Researcher: An arginine stands out on a loop of our target, a DUF433 domain-containing protein from Chloroflexota, at an otherwise largely helical site.

The target sequence, possibly one domain of the protein, is: MGASTMLGMPAAVDVPLRTEDGVIRVGRSRVTLDAVIADFHGGASPEEIARHYSALHVSDVYLVIGYYLRNQADIDAYIDAQERLAADARRRYEADHPNDPLRERLIAALAEKRNPGG

The starting minibinder is: NEEKELKELKKEVSKIFKKLAELLKAGDEDKIIEILLKNQEKIIRFFKLLEGSNNKKVIKYAIARFALKLEPDEKIAAAIIILASTLVEFEN

In silico complex, binder last:
């Protein structure tokens, strides 16, 4: 929502979000909208979020959260679409790998790598 | 310089995922596990840099997007996504 600025009035502020390859990121950073909203839903204040992601200015976090609260349906749909990609992959994988012995082997190998005989 | 590291990691992880796709098509489980163990830290580092986050859910979304762009066979892409996501889930 880019509003025109009149002389003698405060400038309209653009929301510091940009889309690159279907991913929405905050400000000039690589931090995603998903990450900020996840922290917000976990109860983090904008100040706590800016401390968590040092590449973010707290003012940008406030603007992004304000924008989210006014556009929850659209942004929730965007975030849900990301989750559906992962869920579809899980369903397809389980259909092709019943009982999932390959993943079980990988987990066992990762555990051995972490604690080899020791 | 993180931008240079990200470009180099993107090339390396793309190559790893393409090899993983070949191994999955061949059904060579021993080599699938070997390539994932060998490259665990590199794969995780790439997606953390790509997303600017240590959040596991965000990283797993990035893995899904990356694999689906790279591998046109949806069954193979799904396997890559789940196996690479397991590397992230296992990290403490």
């Amino acid at each position: 929502m880019g509003a025109s600025t009149m002389l003698g009035m405060p400038a309209a502020v653009d929301v510091p979000l940009r889309t690159e390859d279907g991913v929405i990121r905050v400000g000039r950073s690589r931090v995603t909208l998903d990450a900020v909203i996840a922290d917000f839903h976990g109860g983090a204040s904008p100040e706590e979020i800016a401390r968590h992601y040092s590449a973010l200015h707290v003012s940008d976090v406030y603007l992004v959260i304000g924008y989210y609260l006014r556009n929850q349906a659209d942004i929730d749909a965007y975030i849900d679409a990301q989750e559906r990609l992962a869920a579809d992959a899980r369903r397809r994988y389980e259909a092709d790998h019943p009982n999932d012995p390959l993943r079980e082997r990988l987990i066992a190998a990762l555990a051995e790598k972490r604690n080899p005989g020791g | 310089n993180e931008e240079k590291e990200l470009k180099e990691l993107k090339k390396e992880v793309s190559k790893i995922f393409k090899k993983l796709a070949e191994l999955l098509k061949a059904g060579d489980e021993d080599k699938i596990i070997e390539i994932l163990l060998k490259n665990q830290e590199k794969i995780i580092r790439f997606f953390k840099l790509l997303e600017g986050s240590n959040n596991k859910k965000v990283i797993k979304y990035a893995i899904a997007r990356f694999a689906l762009k790279l591998e046109p066979d949806e069954k193979i892409a799904a396997a890559i996504i789940i196996l690479a996501s397991t590397l992230v889930e296992f990290e403490n």

How does the binder meet that arginine?

Modeller: That is target R30, which forms salt bridges with binder E2 and E3. Elsewhere, binder helices 2, 3 and 4 lie against the target's helices. All structures and outcomes here are computed predictions, untested by experiment.

Researcher: Take L to E at position 37 with Y to K at position 61. The leucine touches target A109, L110 and K113, the tyrosine Q82 and E83.

Modeller: This mutant ranks lower than its parent, the starting design. Binder K61 gains salt bridges to target D34 and E83, while E37 keeps only a backbone hydrogen bond. Lost hydrophobic packing may outweigh the new charge pairs.

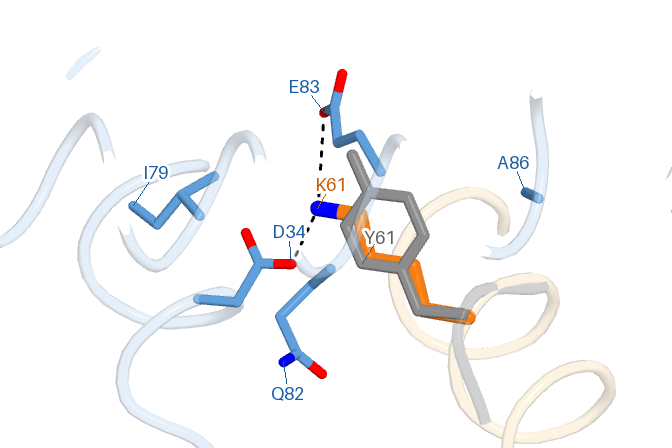
Y to K at position 61 near target D34, Q82 and E83, with the old side chain gray, the new orange and target residues blue. In every panel, a dashed line is a polar contact in that particular model; the discussion ignores those that don't recur across predictions.

Researcher: What about E to Y at position 41 and A to M at position 64? The glutamate pairs with target K113; the alanine grazes L85.

Modeller: Predicted binding is weaker. The salt bridge goes, and the methionine meets target Q82, L85 and A86. It may be too bulky there, though neither substitution is isolated.

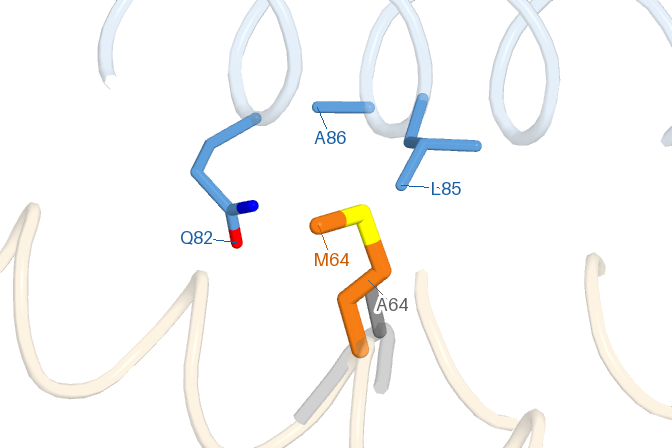
A to M at position 64, with target Q82, L85 and A86.

Researcher: And E to V at position 51 with V to I at position 58? The glutamate, ending helix 2, pairs with target R25; the valine rests on D34 and A35.

Modeller: The mutant ranks higher and becomes the parent. Binder V51 lies against target T32 and their backbones hydrogen-bond, while binder I58 keeps the valine's partners. The fit at T32 plausibly helps, but both substitutions go forward together.

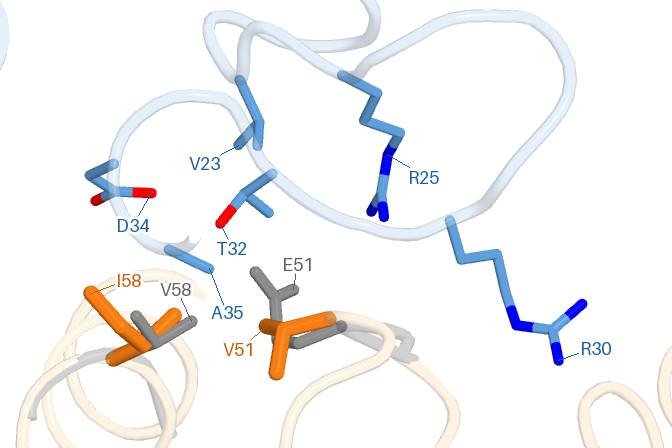
E to V at position 51 and V to I at position 58, with target R25, T32, D34 and A35.

Researcher: The binder's terminal residue leans on target R114. What does N to G at position 92 do?

Modeller: The ranking hardly moves, so the parent stays. Glycine only brushes R114, suggesting that contact is dispensable.

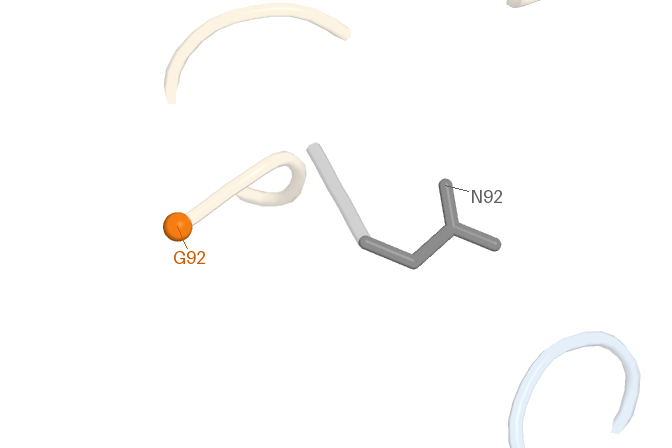
N to G at position 92, with the old binder laid onto the new pose.

Researcher: Consider I to P at position 81, where helix 4 touches target A89.

Modeller: Predicted binding is far weaker. That contact disappears, as does binder T86's packing against target R103. Proline lacks a backbone amide hydrogen and probably distorts the helix.

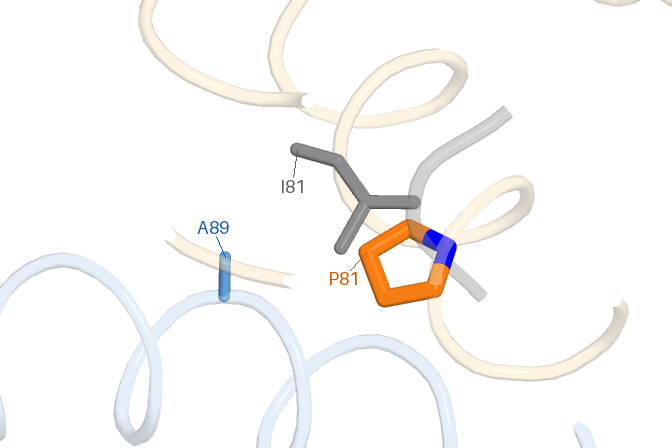
I to P at position 81, with target A89.

Researcher: How about L to A at position 24 and I to K at position 33? The leucine just reaches target L102; the isoleucine covers L102 and R105.

Modeller: They rank about level with the parent and are not kept. The alanine has no steady contact, and the lysine lies along target R105 and L106. Its long aliphatic stem may stand in for isoleucine despite the neighbouring positive charge.

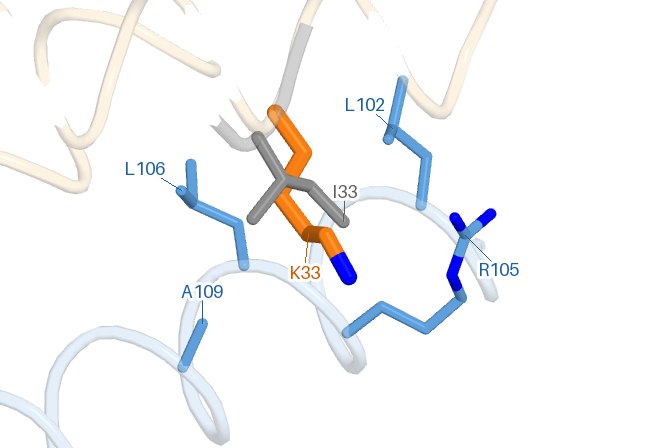
I to K at position 33, with target L102, R105 and L106.

Researcher: Take R to F at position 65 with E to D at position 74. The arginine touches target V23 and hydrogen-bonds to Q82; the glutamate pairs with R92.

Modeller: By the model, this mutant is far less likely to bind. Both polar links vanish, along with binder V51's backbone bond to target T32. Phenylalanine cannot replace the hydrogen bond, and aspartate may be too short; either could be responsible.

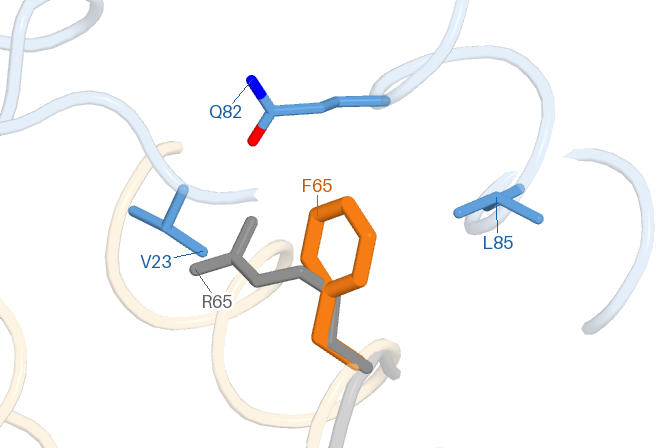
R to F at position 65, with target V23, Q82 and L85.

Researcher: What of S to I at position 53 with R to E at position 65? The loop serine hydrogen-bonds to target Y53, and the arginine meets V23 and Q82.

Modeller: It ranks far lower. The binder cannot be placed reliably, so there are no new contacts to interpret. Removing two hydrogen-bonding partners while reversing a charge is a possible cause.

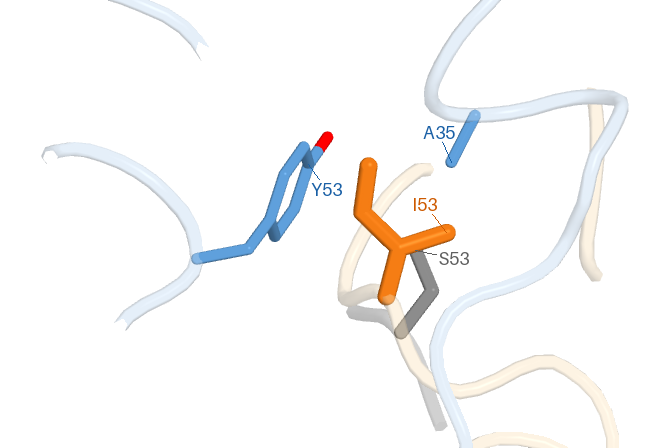
S to I at position 53, with target A35 and Y53.

Researcher: And E to D at position 2 with E to T at position 3? Both glutamates pair with target R30.

Modeller: These substitutions are expected to reduce affinity greatly. Both new residues scarcely reach R30, which suggests it needs an acidic partner of sufficient length.

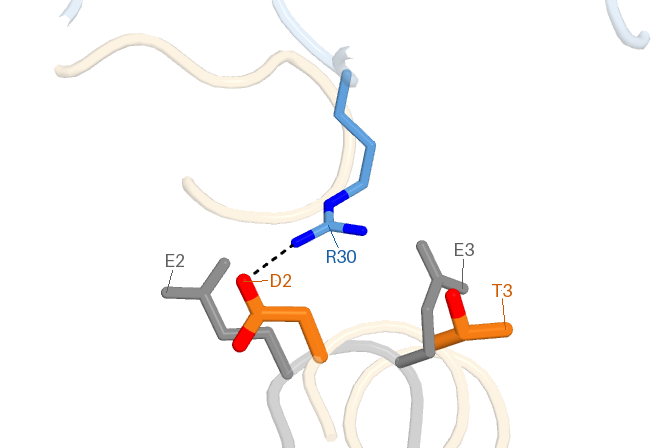
E to D at position 2 and E to T at position 3, with target R30.

Researcher: What happens with V to T at position 51, where valine has both packing and a backbone bond with target T32?

Modeller: The mutant ranks lower. The bond survives, but the packing does not. Since threonine has nearly valine's shape, nonpolar character seems to matter here.

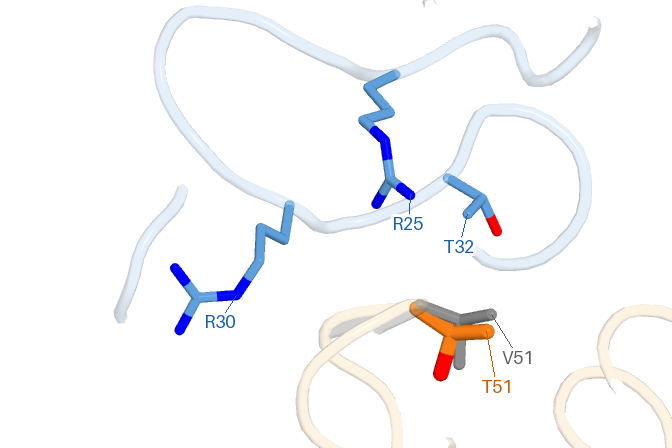
V to T at position 51, with target R25, R30 and T32.

Researcher: Next door is L to E at position 50. The leucine has a backbone hydrogen bond to target R25.

Modeller: Predicted binding is stronger, making this the new parent. The glutamate has salt bridges and backbone hydrogen bonds to both target R25 and R30. One acid serving two arginines likely explains the gain.

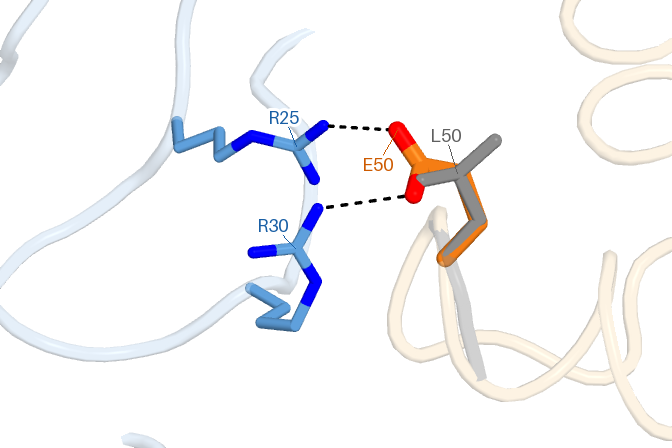
L to E at position 50, with target R25 and R30.

Researcher: Consider I to V at position 58 with K to Y at position 75. The isoleucine sits on target D34 and A35, the lysine on D96.

Modeller: Expected affinity is about unchanged, and the parent stands. Valine keeps the same partners, and tyrosine adds target R92. This hints that the earlier paired gain comes mostly from position 51, although the tyrosine could mask a loss.

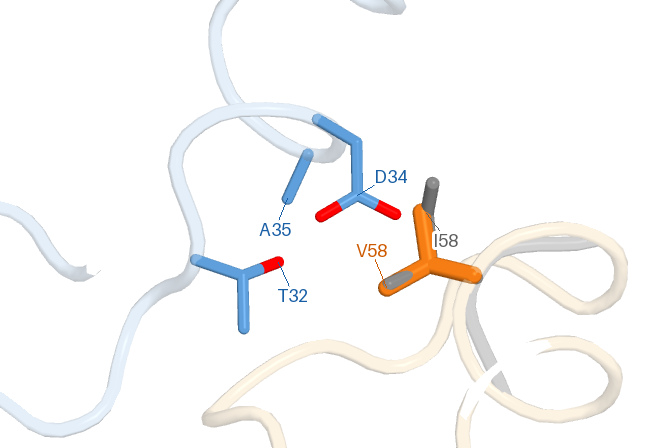
I to V at position 58, with target T32, D34 and A35.

Researcher: What about L to P at position 68, where helix 3 meets target L85?

Modeller: That mutant ranks far lower. The contact is lost, as are salt bridges from other binder helices to target R92 and K113. Proline probably disturbs helix 3 and shifts its neighbours.

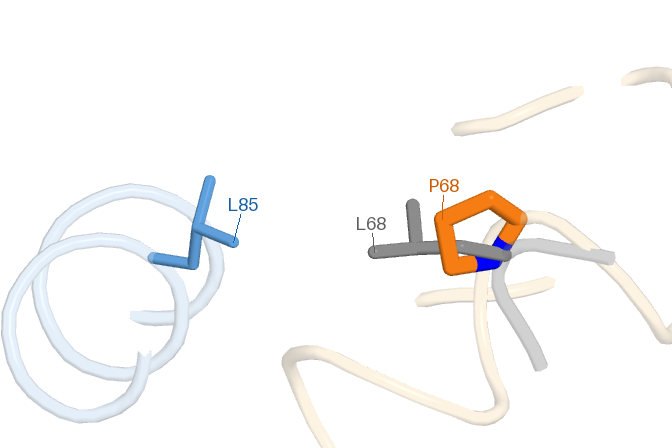
L to P at position 68, with target L85.

Researcher: And Y to F at position 61 with L to V at position 68? The tyrosine lies across target Q82, E83 and A86, the leucine against L85.

Modeller: Predicted binding stays much the same, so neither is carried forward. All those contacts persist, and binder K57 and K75 gain salt bridges to target E83 and D96. The hydroxyl appears unnecessary, and a smaller hydrophobic residue seems adequate at position 68.

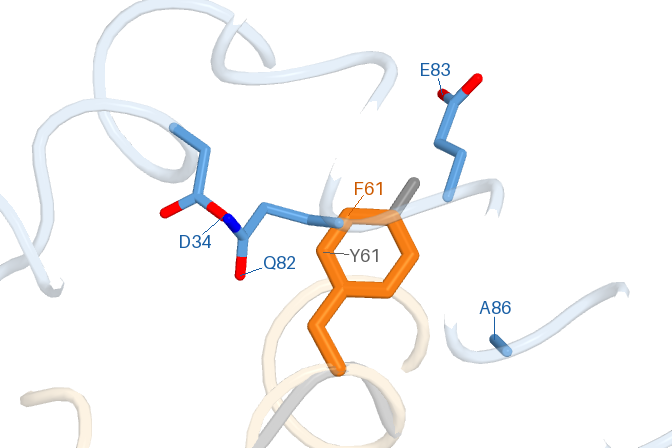
Y to F at position 61, with target Q82, E83 and A86.

Researcher: Take A to Y at position 64 and F to M at position 90. The alanine touches target L85, the phenylalanine I107 and L110.

Modeller: The model makes binding less likely. Tyrosine adds target A86 and methionine adds A111 and R114, but binder T86 loses its packing against target R103. Bulk at position 64 is again a suspect, though the contacts do not settle it.

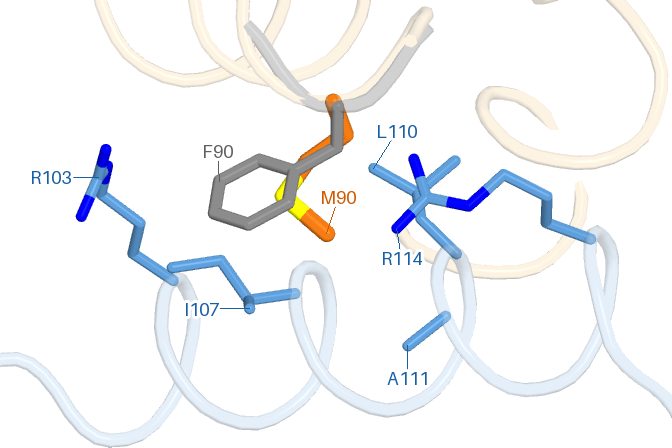
F to M at position 90, with target I107, L110, A111 and R114.

Researcher: How does G to E at position 52 fare? This loop glycine skims target R30, V31 and Y53.

Modeller: It roughly ties with the parent, which stays. The glutamate rests on target R30 and V31 and bonds to R30's backbone, but binder L49 and V51 lose their backbone bonds to the target. Gains and losses may cancel.

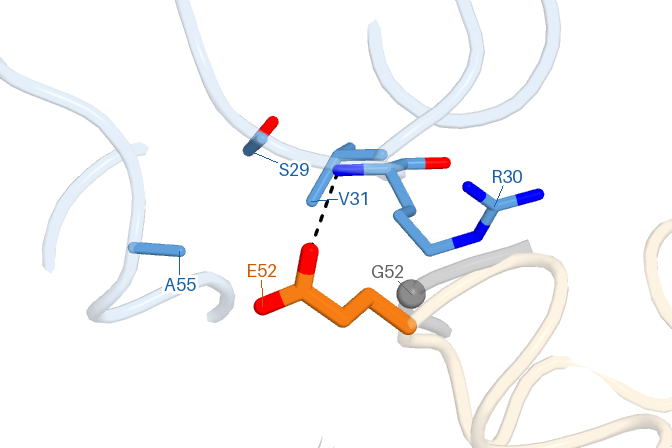
G to E at position 52, with target R30 and V31.

Researcher: And E to K at position 41, the salt-bridge partner of target K113?

Modeller: The ranking is essentially unchanged, and the substitution is not kept. Lysine finds no steady partner, so the bridge appears to contribute little. That points toward position 64 in the earlier mutant that changes both.

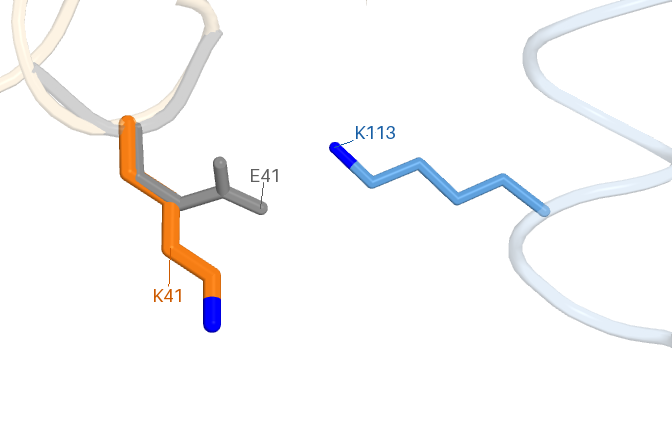
E to K at position 41, with target K113.

Researcher: Which design is best overall?

Modeller: The one combining L to E at position 50, E to V at position 51 and V to I at position 58. It ranks far higher than the start, with a confidently predicted interface.

Its sequence is: NEEKELKELKKEVSKIFKKLAELLKAGDEDKIIEILLKNQEKIIRFFKLEVGSNNKKIIKYAIARFALKLEPDEKIAAAIIILASTLVEFEN

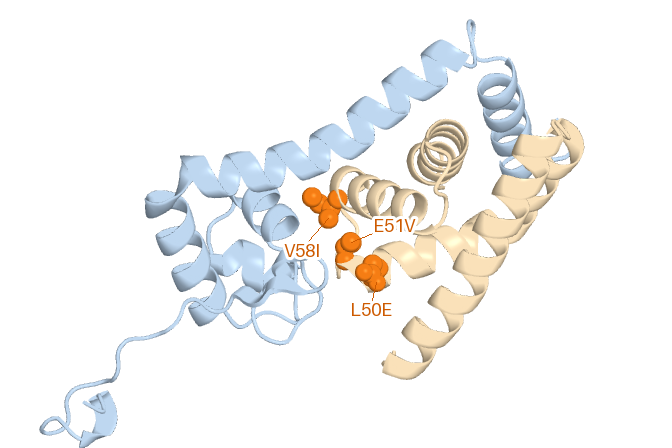
The final complex, with the target pale blue, the binder pale orange and side chains that differ from the start as orange spheres.

Researcher: What does this target want from a binder?

Modeller: The predictions favor glutamate at position 50, reaching target R25 and R30, beside a nonpolar valine at 51 against target T32. They also favor keeping glutamates at 2 and 3, although those salt bridges are absent from the final interface.

On helix 3, they favor valine or isoleucine at 58, an aromatic ring at 61, a small residue at 64, arginine at 65 and a hydrophobic residue at 68, judging mostly from paired substitutions. Binder L37, I81, I82, L83, L87 and F90 supply nonpolar packing along the target's helices, though most are never varied.

The predictions disfavor proline within the contacting helices and, less certainly, bulk at 64 or charge at 37. Extra contacts alone do not promise stronger predicted binding.